The target is a HipA N-terminal subdomain 1 domain-containing protein from Vibrio.

Target sequence: MSQHRFQSQNNQLHVLCGWDRPLQGFFLVIDRDGTFESTPIYSNLYEDTPHPKTFDGFAVVLARFGIDMPSGLLEALASDKALNTGNSINRWT

Starting minibinder sequence: QSAKEALYKRYAKMAIKILERKGYKFSEKEKKEIEDAVVELGKEYDKQGEMLSLQAAYEFVKKYQ

Here is the predicted structure of the unmutated complex.
Amino acid sequence: MSQHRFQSQNNQLHVLCGWDRPLQGFFLVIDRDGTFESTPIYSNLYEDTPHPKTFDGFAVVLARFGIDMPSGLLEALASDKALNTGNSINRWT
Amino acid sequence: QSAKEALYKRYAKMAIKILERKGYKFSEKEKKEIEDAVVELGKEYDKQGEMLSLQAAYEFVKKYQ
Repeated sequence: MSQHRFQSQNNQLHVLCGWDRPLQGFFLVIDRDGTFESTPIYSNLYEDTPHPKTFDGFAVVLARFGIDMPSGLLEALASDKALNTGNSINRWT
Repeated sequence: QSAKEALYKRYAKMAIKILERKGYKFSEKEKKEIEDAVVELGKEYDKQGEMLSLQAAYEFVKKYQ
């Protein structure tokens, strides 16, 4: 899967999102300590339809948590889907 | 290797908890079997140059009988 990691400057929450190639869907996880190894504040898996083909719904979730997306993130996510990107890790400051 | 196996086992435990919140039921025996099965799935993903995600582990556990 492609991974995009950043920390919200507004409230210090940590975000992990990307394109899961095996599942052919986007994911979004919001975590307080940034380890992503325990129960997150939000996971796409909490949704009834957890693997959407567009990121628009997750952008709404980020806004609900007061999290601004880094510049270029949406373009990178769209590119990951279009190229069906495998494993990658991107950190945004 | 053992760090990845610990991660995959954690993914299984997280997936089980999410499914229990949705009404699925698992015995303690099934939980141990699922954890071991998810670790083996992660090893198979590693062989293919993929890394098992929590999302993929969740879907695997959801279909487990």

All structures and changes in binding described here are computational predictions, and none is confirmed by measurement.

Problem: We mutate the binder's glutamine 55, in helix 3, to alanine. The starting design, our parent, has no reliable placement on the target, so the glutamine has no known partners. How does the variant fare?

Solution: It is predicted to fare about equally, and we keep the parent. The variant cannot be placed either, so this step says little about the position.

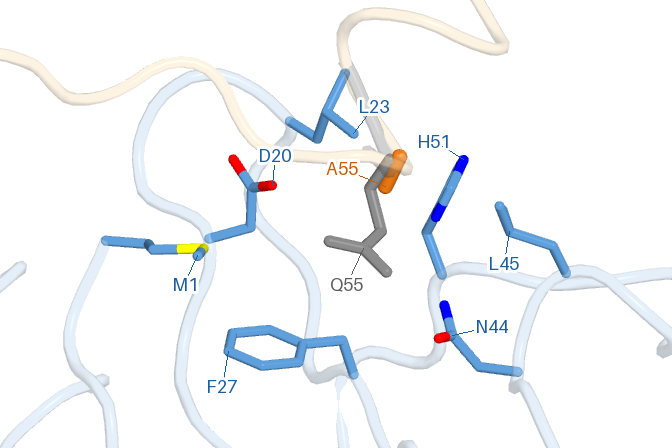
Glutamine 55 to alanine, with the old side chain gray, the new one orange and target residues, including Asp20, Phe27 and His51, blue. The close-ups each come from a single predicted structure, whose polar contacts are dashed; a bond that most other predictions lack is treated as absent in the text.

Problem: In the same helix of this unplaced parent, we change tyrosine 58 to asparagine. Does the variant bind more tightly?

Solution: Yes, it is predicted to bind more tightly, and it becomes the parent. The binder now settles into a defined position, with Asn58 against the target's Leu45. Perhaps asparagine fits more easily than tyrosine, though that contact alone does not explain the gain.

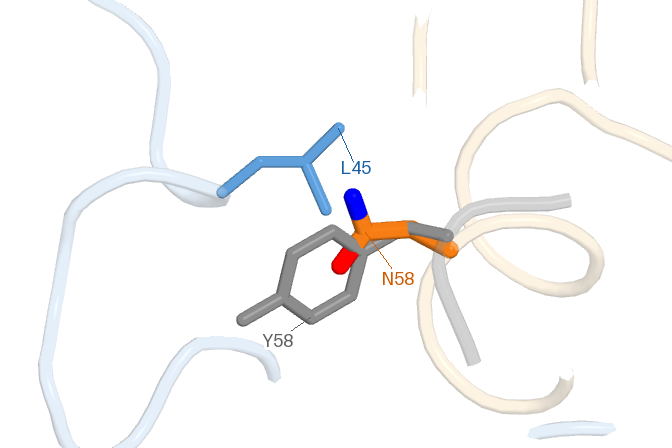
Tyrosine 58 to asparagine, beside the target's Leu45.

Problem: The binder's Arg21 lies against the target's Tyr46 and hydrogen-bonds to it, while the binder's Tyr45 rests on the target's Pro22. Suppose we change arginine 21 to asparagine and tyrosine 45 to aspartate. What happens?

Solution: Predicted binding weakens greatly, and the parent stays. The variant has no dependable binding position. An aromatic ring suits proline's nonpolar face, so a small, charged aspartate may be a poor substitute, but this step does not separate the mutations.

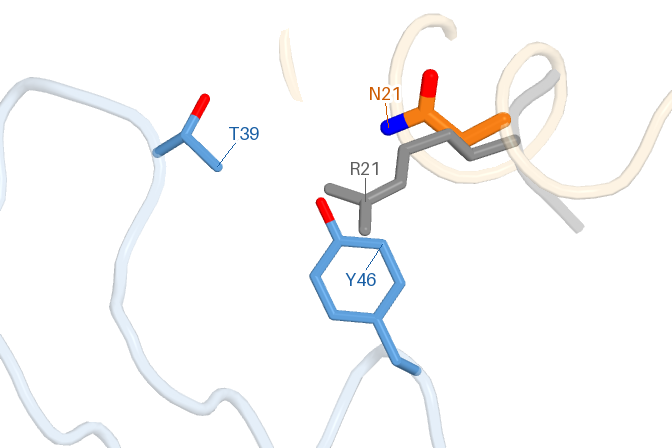
Arginine 21 to asparagine near the target's Thr39 and Tyr46, with the variant laid onto the parent's pose.

Problem: We combine lysine 13 to arginine, arginine 21 to asparagine and asparagine 58 to tryptophan. In the parent, Lys13 has no lasting partner, while Arg21 and Asn58 meet the target's Tyr46 and Leu45, respectively. Is stronger binding predicted?

Solution: Yes, the model favors this variant, and all three mutations carry forward. Trp58 spans the target's Leu45 and Pro50, while Arg13 and Asn21 make no steady contact. The binder's Arg10 now touches the target's Glu37, and its Glu59 hydrogen-bonds to the target's His51, although its Gln55 loses hydrogen bonds to the target's Asn44 and His51. The broad indole ring plausibly helps by covering nonpolar surface, but the credit belongs to the set.

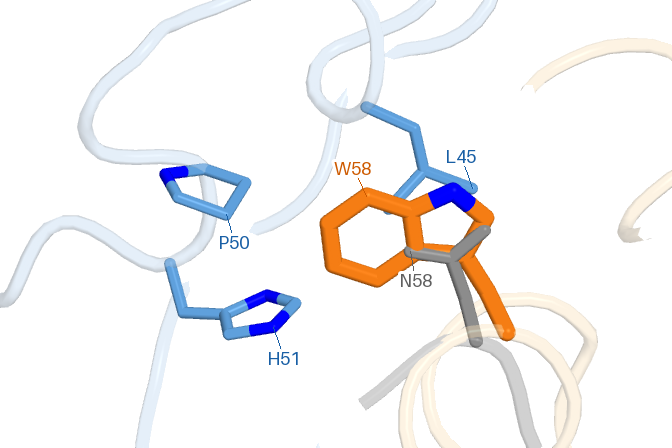
Asparagine 58 to tryptophan, with the target's Leu45, Pro50 and His51.

Problem: The binder's Gln55 sits against the target's Phe27, Leu45 and His51. What does changing glutamine 55 to leucine do?

Solution: It severely impairs predicted binding, so we keep glutamine. The binder loses its defined placement. Although its neighbors are largely nonpolar, this position probably needs glutamine's shape or its hydrogen-bonding amide, and leucine offers neither.

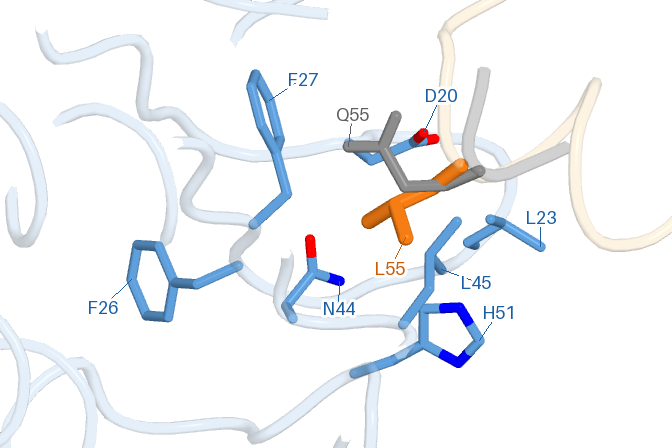
Glutamine 55 to leucine, among target residues including Asp20, Phe27, Leu45 and His51.

Problem: The binder's Met14, in helix 1, only grazes the target's loop residues Phe36, Glu37, Ser38 and Pro40. How does a mutation of methionine 14 to glutamine fare?

Solution: It fares worse in the prediction and is dropped. Gln14 hydrogen-bonds to the target's backbone at Phe36 and Glu37, and helix 3 gains contacts, but the binder's Lys22 leaves the target's Tyr46. New hydrogen bonds may fail to repay the cost of stripping water from a polar group.

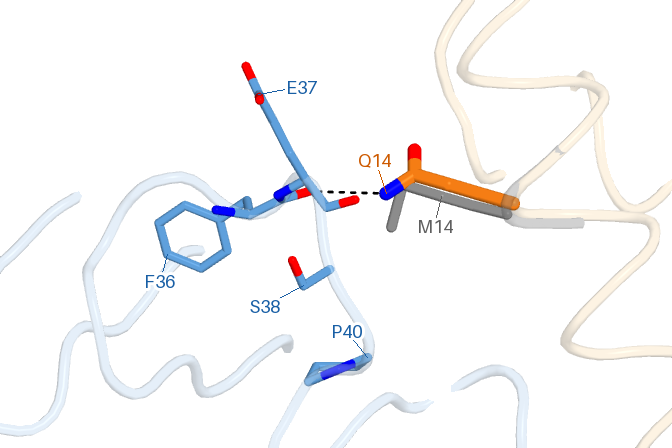
Methionine 14 to glutamine, beside the target's Phe36, Glu37, Ser38 and Pro40.

Problem: We change leucine 54 to tyrosine and glutamine 55 to asparagine. Both old residues touch the target's Leu45, and the glutamine also meets its Phe27 and His51. Is binding tighter?

Solution: No, computed binding is far weaker, and the parent stands. No reliable complex emerges. Tyrosine may crowd the site, or the shorter asparagine may hold its amide out of reach; we cannot tell which matters.

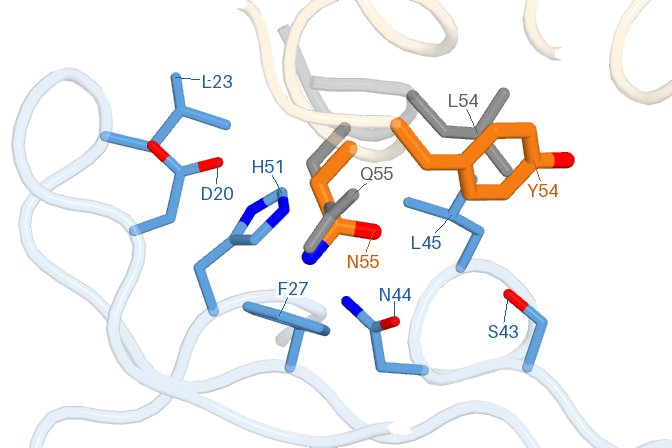
Leucine 54 to tyrosine and glutamine 55 to asparagine, with target residues including Phe27, Asn44, Leu45 and His51.

Problem: The binder's Trp58 covers the target's Leu45 and Pro50. Suppose we change tryptophan 58 to tyrosine. What happens to binding?

Solution: It is expected to weaken, so tryptophan stays. Tyr58 keeps the target's Leu45 but loses its Pro50, while the binder's Ala56 gains contact with the target's Leu23. Since asparagine also outperforms tyrosine here, aromatic character alone seems insufficient. Tryptophan's advantage probably lies in reaching both partners.

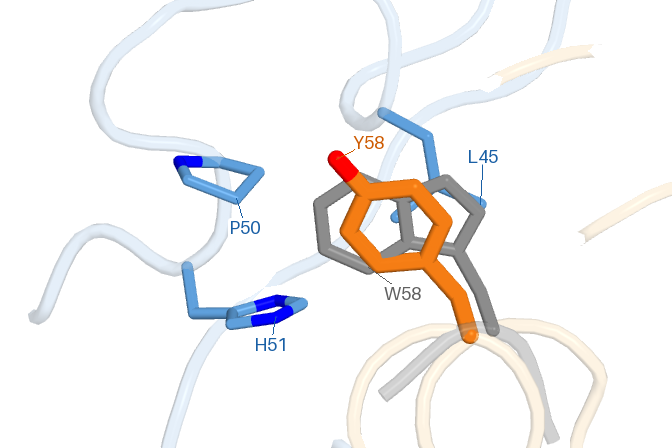
Tryptophan 58 to tyrosine, with the target's Leu45, Pro50 and His51.

Problem: The binder's loop residue Glu50 forms a salt bridge with the target's Arg21 and touches its Pro22. The binder's Gln55 meets the target's Phe27, Leu45 and His51. Are glutamate 50 to isoleucine and glutamine 55 to arginine together predicted to strengthen binding?

Solution: No, modelled binding is much weaker, and neither mutation is kept. The variant cannot be placed with confidence. Removing a charge pair and pushing a long cation into a snug site could each be responsible.

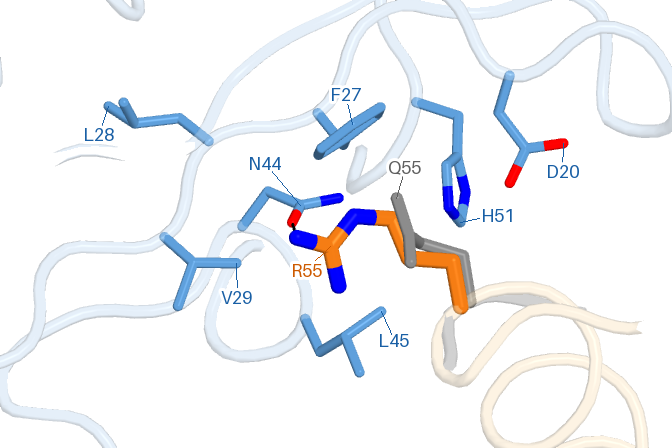
Glutamine 55 to arginine, among target residues including Asp20, Phe27, Leu45 and His51.

Problem: Neither the binder's Ala6, in helix 1, nor its Val38, in helix 2, steadily touches the target. What do alanine 6 to isoleucine and valine 38 to alanine do together?

Solution: They enhance predicted binding, giving a new parent. Neither new residue engages the target, but the binder's Gln55 gains a hydrogen bond to the target's Asp20. The helices may repack against each other, though direct contacts at the mutated sites offer no explanation.

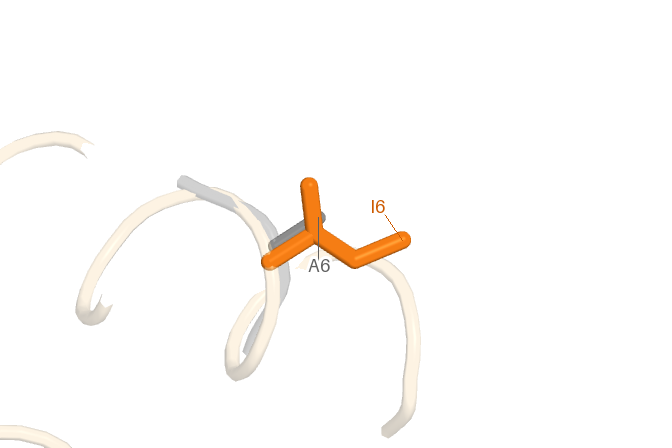
Alanine 6 to isoleucine, with no target residue near enough to draw.

Problem: The binder's Tyr45, in helix 2, rests on the target's Pro22. How does tyrosine 45 to isoleucine fare?

Solution: It is predicted to fare far worse, and tyrosine stays. The binder no longer finds a clear position. Together with the aspartate variant, this suggests that the proline needs a broad, flat partner, and that being nonpolar is not enough.

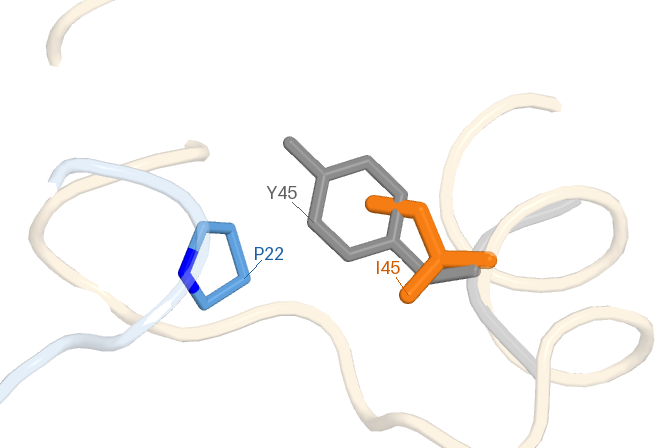
Tyrosine 45 to isoleucine beside the target's Pro22, with the variant laid onto the parent's pose.

Problem: In the current parent, Met14 leans on the target's Glu37. Does changing methionine 14 to isoleucine tighten binding?

Solution: Yes, predicted binding is tighter, and this variant becomes the parent. Ile14 lies against the target's Ser38. A compact, less flexible nonpolar side chain may fit this loop better than either methionine or the polar glutamine.

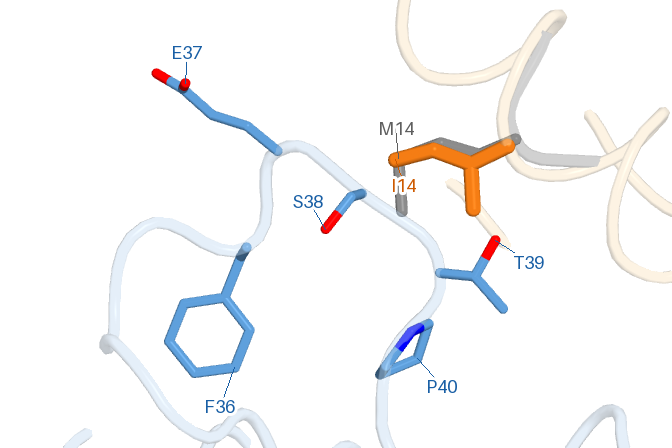
Methionine 14 to isoleucine, along the target's residues Phe36 to Pro40.

Problem: The binder's Arg10 touches the target's Glu37 and forms a salt bridge with it, while the binder's Trp58 spans the target's Leu45 and Pro50. Suppose we change arginine 10 to methionine and tryptophan 58 to phenylalanine. What follows?

Solution: Binding is expected to weaken sharply, so the parent remains. No trustworthy arrangement is found. Methionine cannot pair with a negative charge, and phenylalanine offers a smaller ring, so either loss may contribute.

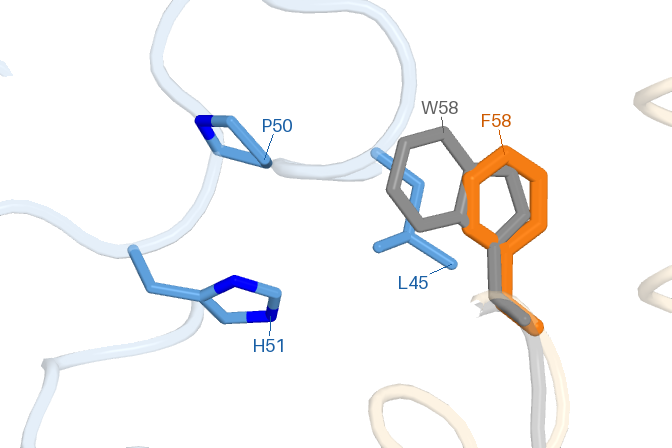
Tryptophan 58 to phenylalanine, with the target's Leu45, Pro50 and His51.

Problem: The binder's Lys22 hydrogen-bonds to the backbone of the target's Leu45 and lies against its Tyr46. The binder's Met51 just brushes the target's Gln3 and Asn87. Is stronger binding predicted for lysine 22 to arginine with methionine 51 to threonine?

Solution: No, the prediction is far weaker binding, and both mutations are dropped. The binder's placement becomes uncertain. Arginine preserves charge but alters hydrogen-bond geometry, and branched threonine may reshape the loop. Their effects cannot be separated here.

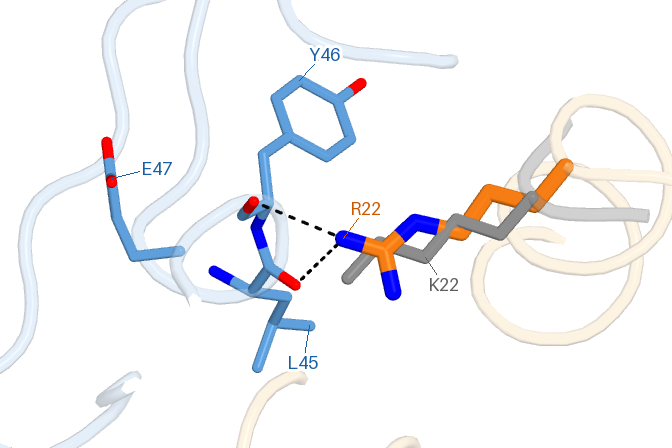
Lysine 22 to arginine, near the target's Leu45, Tyr46 and Glu47.

Problem: The binder's Asn21 has no steady partner, while its Glu50 pairs with the target's Arg21 and touches the target's Pro22. What do asparagine 21 to glutamine and glutamate 50 to isoleucine do?

Solution: They greatly impair computed binding, and we keep the parent. Gln21 only skims the target's Tyr46, and Ile50 holds no lasting contact. Helix 1 gains contacts, but the binder's Tyr45 leaves the target's Pro22, and its Ser53 and Gln55 lose their hydrogen bonds to the target's Asp20. The missing salt bridge plausibly anchors this whole region, although the mutation is not tested alone.

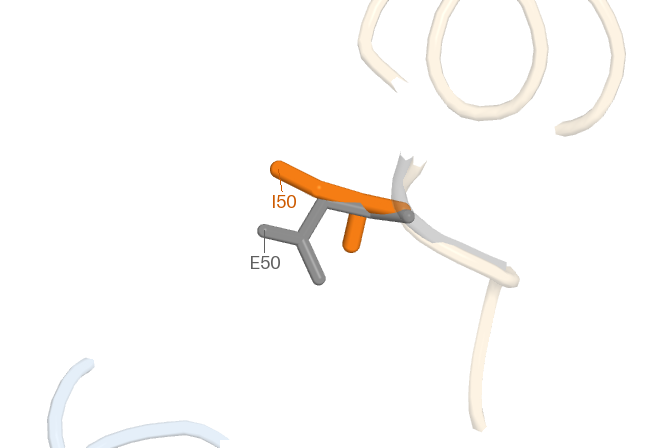
Glutamate 50 to isoleucine, with the parent laid onto the new pose and no target residue near enough to draw.

Problem: We combine tyrosine 11 to leucine, lysine 22 to methionine and serine 53 to aspartate. The tyrosine grazes the target's Met1, and the lysine engages its Leu45 backbone and Tyr46. The serine touches the target's Met1 and hydrogen-bonds to its Asp20. How does this variant fare?

Solution: It fares far worse in the model and is discarded. Leu11 has no steady contact, and Met22 still touches the target's Tyr46 but loses the backbone bond. Asp53 stays against the target's Met1 while bringing a negative charge close to its Asp20. The binder's Gln55 trades its bond to that aspartate for bonds to the target's Asn44 and His51. Repulsion and lost hydrogen bonds are likely contributors.

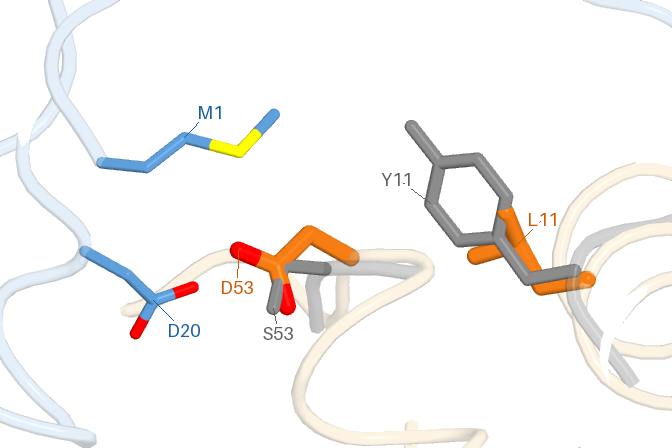
Serine 53 to aspartate and tyrosine 11 to leucine, with the target's Met1 and Asp20.

Problem: The binder's Ala3 has no steady target contact, and its Glu50 engages the target's Arg21 and Pro22. Do alanine 3 to proline and glutamate 50 to aspartate tighten binding?

Solution: Yes, tighter binding is predicted, and both are kept. Pro3 has no lasting partner. Asp50 preserves the salt bridge and proline contact, and adds a backbone hydrogen bond to the target's Asn87. The binder's Met51 settles against the target's Met1 and Asn87, and its Gln55 shifts its packing from the target's Leu45 to Asp20. The shorter acid may draw the loop closer, though Pro3 could also contribute.

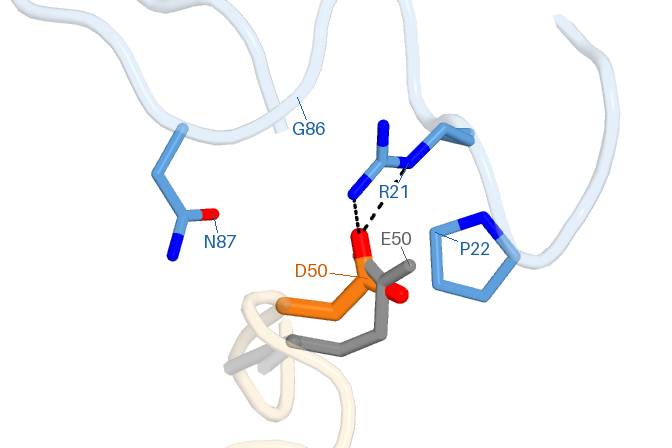
Glutamate 50 to aspartate, with the target's Arg21, Pro22, Gly86 and Asn87.

This variant is the best design overall, with a confidently modelled interface and far better predicted binding than the start.

Final sequence: QSPKEILYKRYARIAIKILENKGYKFSEKEKKEIEDAAVELGKEYDKQGDMLSLQAAWEFVKKYQ

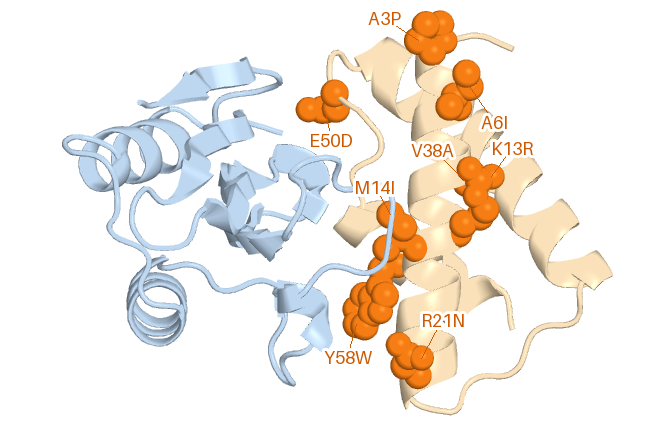
The final complex, with the target pale blue, the binder pale orange and side chains that differ from the start as orange spheres.

What does this target want from a binder? In helix 3, the predictions favor tryptophan at 58 across the target's Leu45 and Pro50, and glutamine at 55, bonding to the target's Asp20 amid its Leu23, Phe27 and His51. The binder's Leu54 and Glu59 support them at the target's Leu45 and His51. In the preceding loop, the predictions favor an acid at 50, aspartate in the best design, for the target's Arg21. They also favor methionine at 51 and a small, neutral hydrogen-bond donor at 53, though all the loop evidence comes from combined mutations.

Helix 2 does best with tyrosine at 45 on the target's Pro22. Along helix 1, the favored design offers arginine at 10 to the target's Glu37, isoleucine at 14 to its Glu37 and Ser38, isoleucine at 18 to its Leu45 and Tyr46, and lysine at 22 to its Leu45 backbone. The predictions argue against replacing the binder's Gln55 or Tyr45, shrinking the ring at 58, putting glutamine at 14, removing either salt bridge, or placing a negative charge beside the target's Asp20.